Biochemist: The target is YfaZ from Oceanospirillales, possibly a single domain of it: MRMLKSMTRAAVAALALAWAAPAFAGGSVDVALTHESIRGEHGAVRAGTAAYLTVGGWYHLDNGQMINAGFHAIDPQNSRPELVAGLGGKTYLFKASGEDTSVAIGLGGFARYQPPNLNGFGGEVQAYYAPQVLAFSSLDQFLDLQVRVSYEVLPQGRLFVGYSHIQADYSDSVAEMDSALTLGFRVRY

The starting minibinder is: DDYYYDYYYYPGNPKELLKQMLPAMKASLPVFKDFLKKFGLEDDEEIKKLIESYEAFMEAVEAAAQ

Predicted starting complex, target first:
Amino acid sequence: MRMLKSMTRAAVAALALAWAAPAFAGGSVDVALTHESIRGEHGAVRAGTAAYLTVGGWYHLDNGQMINAGFHAIDPQNSRPELVAGLGGKTYLFKASGEDTSVAIGLGGFARYQPPNLNGFGGEVQAYYAPQVLAFSSLDQFLDLQVRVSYEVLPQGRLFVGYSHIQADYSDSVAEMDSALTLGFRVRY
Amino acid sequence: DDYYYDYYYYPGNPKELLKQMLPAMKASLPVFKDFLKKFGLEDDEEIKKLIESYEAFMEAVEAAAQ
Repeated sequence: MRMLKSMTRAAVAALALAWAAPAFAGGSVDVALTHESIRGEHGAVRAGTAAYLTVGGWYHLDNGQMINAGFHAIDPQNSRPELVAGLGGKTYLFKASGEDTSVAIGLGGFARYQPPNLNGFGGEVQAYYAPQVLAFSSLDQFLDLQVRVSYEVLPQGRLFVGYSHIQADYSDSVAEMDSALTLGFRVRY
Repeated sequence: DDYYYDYYYYPGNPKELLKQMLPAMKASLPVFKDFLKKFGLEDDEEIKKLIESYEAFMEAVEAAAQ
């Protein structure tokens, strides 16, 4: 309890400092927790474009730490307002315990589906994959996968429960950085 | 609802961002606990650990937002 509480406070400070960088127009913030890790992400649409930009971080008590930044194309016409999807990629800089500091460029995207007929429920998937040509240093490949069910708790806030899988493959080992049930929220500001 | 405050507000510093996170964060926990009661999952050990982590994070956000 005391060790978890101290590490949680360090993670909050790191997330707050990451969000202190000069910001764009308003956006949203996700925080996802497992029993041993915390992940935060800030995302915003660049005004007047179809570009969705993200910056995020992840900290695990035992398995490592990571920062990332991403760029995605989204639907500029918002032709299906209940579905928000982006396609693009994320650059990752991370340290998996027992391995070298690694860099990966994961290709993929996300989809969020929040139909009005489900009484505030919705879902989300995020998937990014870095094959060997986009996995640098000692890294052979990298996978970042998030699946979530969400529920509207406030007009600007959604609760979610989901599953997080982050895996880095090296020549002689596989680092399963995170594979656990998540509890979290998203706030629009 | 105030339109410009709902969609275009940008917090000027990290404390204001944390203060904006707190209402949704606080509202989420009892809603999650109510779902657990509804599905009979209140006593699951892994979910209890997850709630403990969430509560610790919420306390840290409250402290950092002061």

Structural biologist: All structures here are computer-generated, and the effects on binding are predicted from them rather than measured.

Biochemist: What does Y54L do, in the binder's second helix?

Structural biologist: The modelled interaction gets weaker, so the starting design remains the parent. Leucine stays hydrophobic but gives up tyrosine's ring and hydroxyl. Neither design has a reliable placement on the target, so contacts cannot explain the decline.

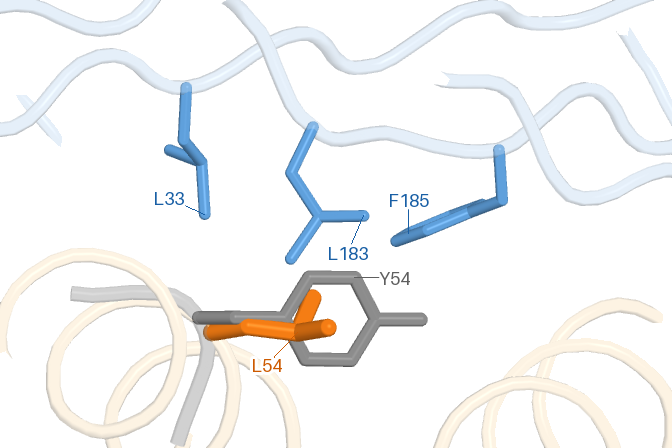
Y54L near target Leu33, Leu183 and Phe185, with the old side chain gray, the new one orange and target residues blue. These views use one predicted model apiece and draw its polar contacts as dashes; the discussion ignores those that don't recur across predictions.

Biochemist: And A27G, in the first helix?

Structural biologist: Predicted binding is about the same, and the parent stays. Glycine removes a methyl group and generally makes a helix more flexible. It finds no consistent contact with the target, and the parent's pose is too uncertain for comparison.

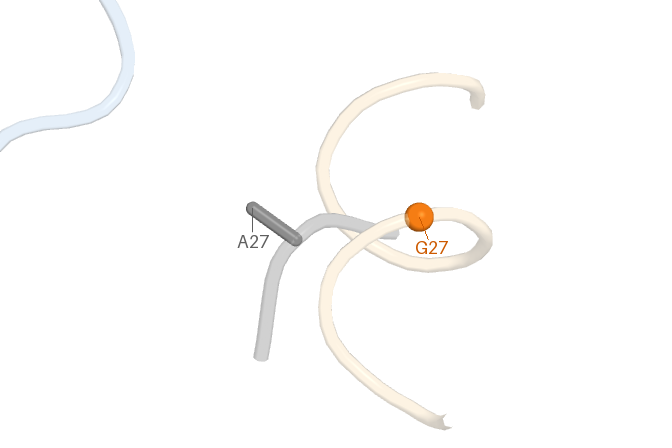
A27G, with the old binder laid onto the new pose and no target residue close enough to draw.

Biochemist: How does M25I fare, in the same helix?

Structural biologist: The modelled interaction hardly changes, so it is not kept. A flexible hydrophobic side chain becomes a stiffer, branched one, and the binder's position remains unsettled.

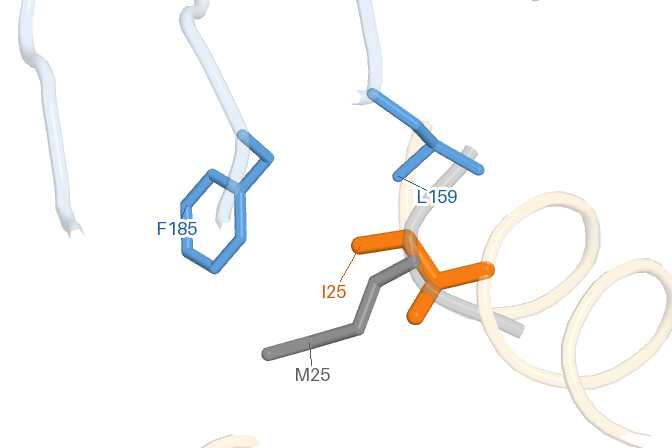
M25I near target Leu159 and Phe185, with the old binder laid onto the new pose.

Biochemist: What about L17W?

Structural biologist: This variant is expected to bind much like the parent, and is set aside. Tryptophan offers a far larger surface near the start of the first helix, but still no dependable pose emerges.

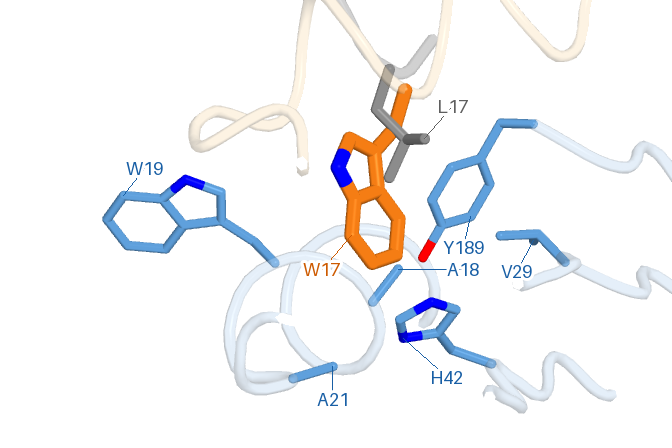
L17W with nearby target residues, including Trp19, Val29 and Tyr189.

Biochemist: What happens with L50K, in the second helix?

Structural biologist: It is expected to be a weaker binder and is dropped. Putting a charge in place of leucine may spoil a hydrophobic face, though that is only a chemical inference, since both poses are uncertain.

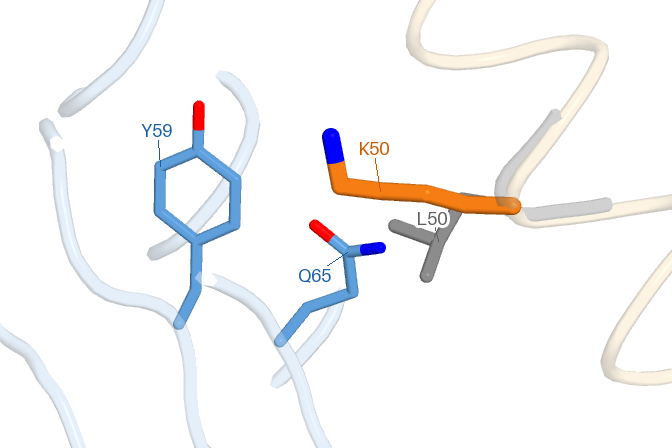
L50K near target Tyr59 and Gln65, with the old binder laid onto the new pose.

Biochemist: And M21F, back in the first helix?

Structural biologist: The modelled interaction weakens, so methionine stays. A rigid ring may be harder to accommodate than its pliable chain, but there is no trustworthy pose to confirm that.

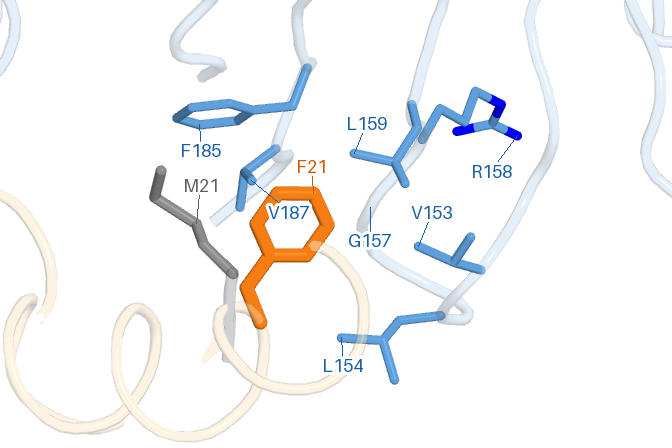
M21F near target Val153, Leu159, Phe185 and Val187, with the old binder laid onto the new pose.

Biochemist: What does P14M do?

Structural biologist: It leaves predicted binding essentially unchanged and is not adopted. Methionine frees the backbone at the start of the first helix and adds a longer side chain, yet the binder's placement stays unresolved.

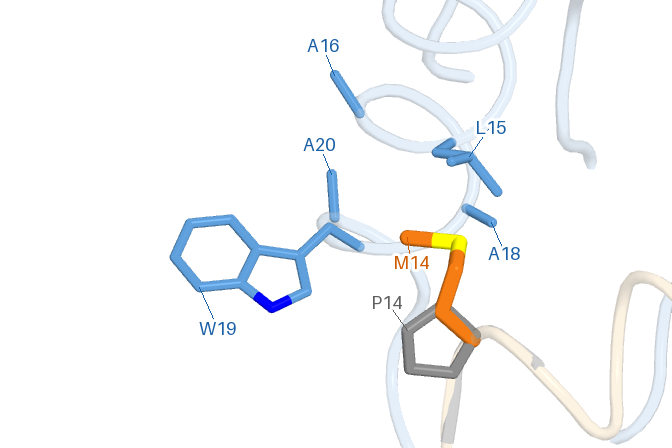
P14M beside target Leu15, Ala18 and Trp19.

Biochemist: What about Y54F, in the second helix?

Structural biologist: The modelled interaction gets much stronger, and this variant becomes the parent. Where the tyrosine design has no settled pose, binder Phe54 rests against Leu33, Leu183, Gly184 and Phe185 on the target's strands.

The only difference is a hydroxyl, which is probably costly to bury on such a nonpolar patch. Since leucine is predicted to do worse than tyrosine, being hydrophobic seems insufficient. The broad, flat ring appears to matter too, perhaps because it can lie over the space that the target's glycine leaves open.

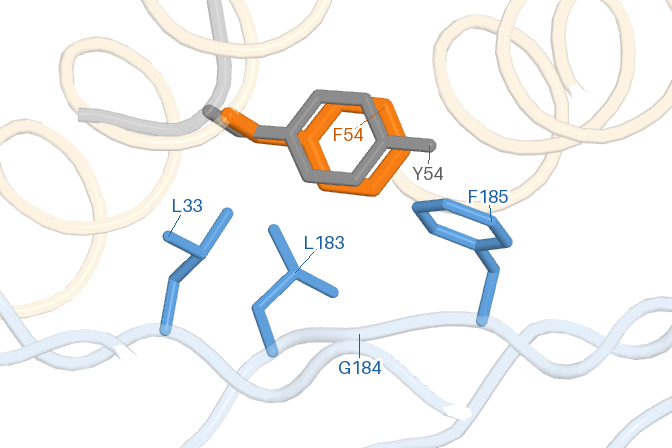
Y54F with target Leu33, Leu183, Gly184 and Phe185.

Biochemist: With Phe54 in place, how does P23E fare in the first helix?

Structural biologist: It is expected to be a stronger binder and takes over as parent. Binder Pro23 only grazes target Leu154, whereas Glu23 lies against it. Glutamate's methylene groups can cover a leucine while its charge stays exposed, and removing a proline may also make the helix more regular.

The pose shifts as well. Binder Asp2 gains a salt bridge to target Arg188, and binder Tyr4 meets target Ile74 and Asn78. Meanwhile binder Pro11 and Leu17 leave target Trp19, at the cost of a backbone hydrogen bond from Pro11. The gain therefore cannot be assigned to any one contact.

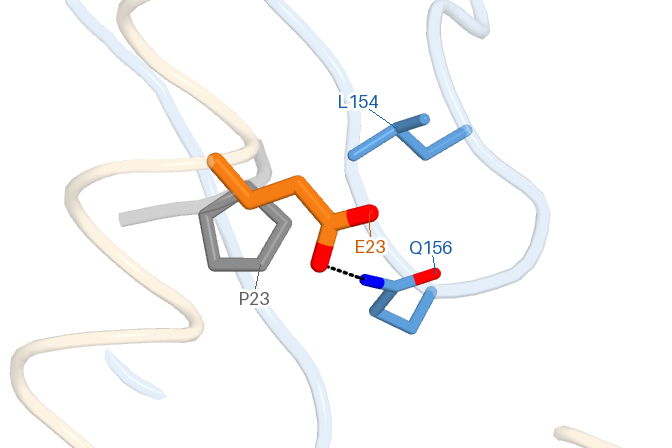
P23E with target Leu154 and Gln156.

Biochemist: And A27P, a turn further along?

Structural biologist: The modelled interaction becomes far weaker, so alanine stays. Binder Ala27 sits against target Val153 and Leu154, while proline retains only Leu154. Binder Leu17 regains target Trp19, but the Asp2 salt bridge goes, as do the contacts of binder Tyr4 with target Ile74 and binder Pro14 with target Ala18.

Proline lacks the backbone hydrogen a helix needs, so it probably distorts this stretch where it meets the target. The neutral glycine result comes from a parent without a settled pose and says little about this fit.

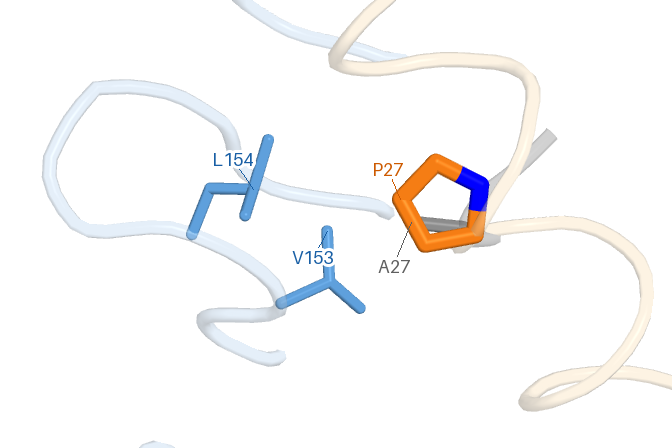
A27P with target Val153 and Leu154.

Biochemist: What does F54Y do in the current parent?

Structural biologist: It is expected to be a weaker binder, and Phe54 is retained. Tyrosine still touches target Leu33 and Leu183 but loses Gly184 and Phe185. The pose moves, breaking the Asp2 salt bridge and separating binder Tyr4 from target Ile74 and binder Tyr10 from target Pro22. This supports the inference that the patch accommodates a hydroxyl poorly.

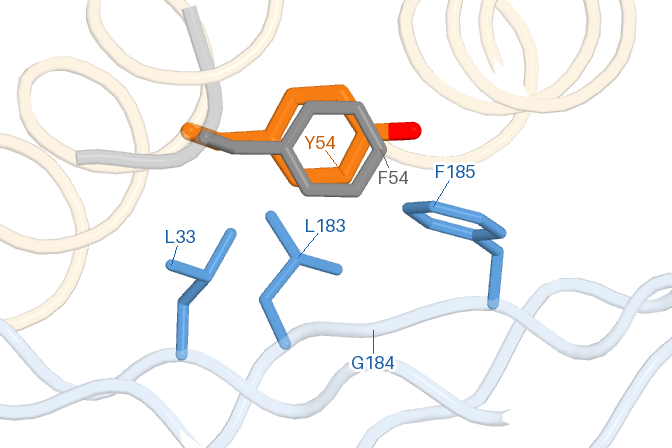
F54Y with target Leu33, Leu183, Gly184 and Phe185.

Biochemist: How about D2N, in the binder's N-terminal loop?

Structural biologist: The modelled interaction is about as strong as before, so the parent stands. Binder Asp2 lies against target Arg188 and forms the salt bridge, while neutral asparagine has no lasting contact. Binder Tyr4 also lets go of target Asn78. The ion pair apparently contributes little, as is common for charges on flexible, exposed ends.

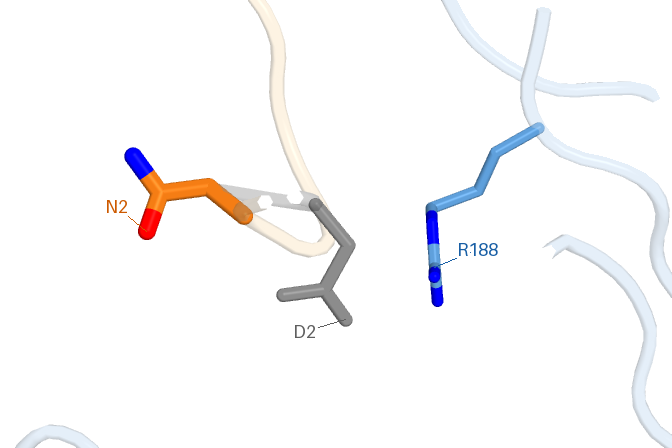
D2N with target Arg188.

Biochemist: And E46M, in the second helix?

Structural biologist: This variant is expected to be a much weaker binder and is discarded. Binder Glu46 merely brushes target Leu181, while methionine settles against target His35. Elsewhere, the Asp2 salt bridge disappears, along with the contacts of binder Tyr4 with target Ile74 and binder Tyr10 with target Pro22.

The local contacts do not account for so large a drop, and D2N argues against blaming the salt bridge alone. Glutamate may help by keeping this edge polar or by stabilizing the start of its helix.

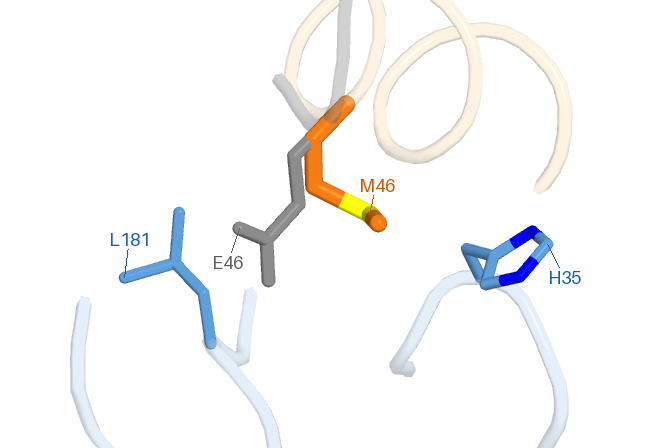
E46M with target His35 and Leu181.

Biochemist: What happens with A24V, in the first helix?

Structural biologist: The modelled interaction strengthens greatly, making this the new parent. Binder Ala24 only skims target Val153, Leu154, Phe185 and Val187. Valine fits closely against Gln156, Gly157, Phe185 and Val187, so its extra methyl groups probably fill a hollow that alanine leaves mostly empty.

The gain comes despite losses along the second helix, where binder Ala56, Phe57 and Ala60 part from target Met7, Ala10 and Ala11, respectively. A snug fit on the strands seems to outweigh those contacts.

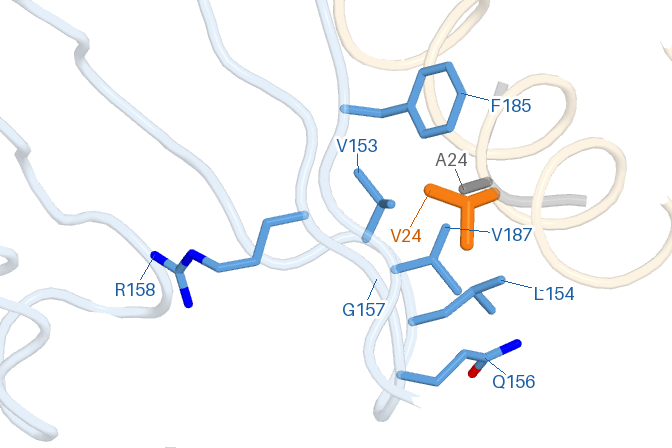
A24V with surrounding target residues, including Gln156, Gly157, Phe185 and Val187.

Biochemist: What about D2Q?

Structural biologist: Predicted binding stays level, so aspartate remains. In this parent, binder Asp2 already lacks a stable partner, and glutamine finds none either. Binder Tyr5 picks up target Val45 without evident benefit.

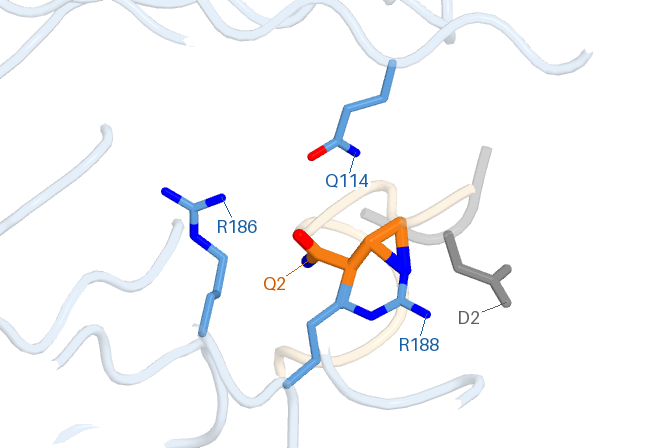
D2Q near target Gln114, Arg186 and Arg188, with the old binder laid onto the new pose.

Biochemist: Which design comes out best overall?

Structural biologist: The one carrying Y54F, P23E and A24V. It is expected to be a much stronger binder than the starting design, and its interface is predicted with confidence: DDYYYDYYYYPGNPKELLKQMLEVMKASLPVFKDFLKKFGLEDDEEIKKLIESFEAFMEAVEAAAQ

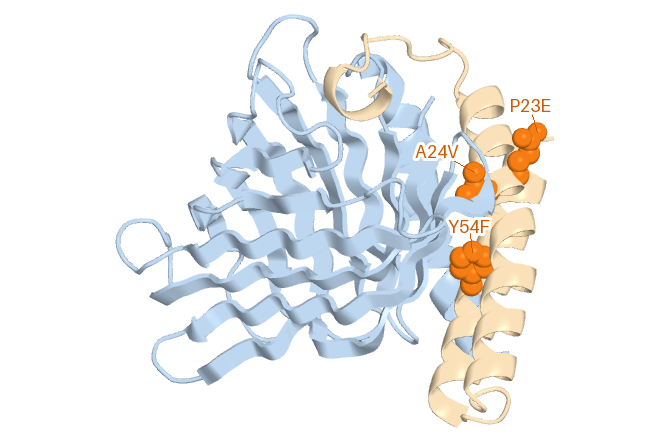
The final complex, with the target pale blue, the binder pale orange and the side chains that differ from the start as orange spheres.

Biochemist: So what does this target want from a binder?

Structural biologist: The predictions favor helices that lay well-fitted nonpolar side chains across its hydrophobic strands. The clearest preferences are an aromatic ring without a hydroxyl at binder position 54, over target Leu33 and Leu183 through Phe185, and a compact, branched side chain at 24, beside target Gly157, Phe185 and Val187. Glutamate is favored over proline at 23, and in the final model binder Glu23 and Gln20 both hydrogen-bond to target Gln156.

Around these, binder Met21 and Met25 cover target Phe185, binder Ala27 meets target Val153 and Leu154, and binder Leu50 lies along target Leu181 through Leu183. Binder Val31, Phe32 and Phe35 extend the nonpolar face toward target Tyr151, Val161 and Phe121, while binder Phe57 reaches target Val31, Leu33 and Ile38, though no variant tests these four.

The predictions disfavor tyrosine or leucine at 54, proline at 27 and methionine in place of Glu46. They also argue against lysine at 50 and phenylalanine at 21, though only in a parent with an uncertain pose. A charge at binder position 2 appears to matter little next to close packing in the hydrophobic center.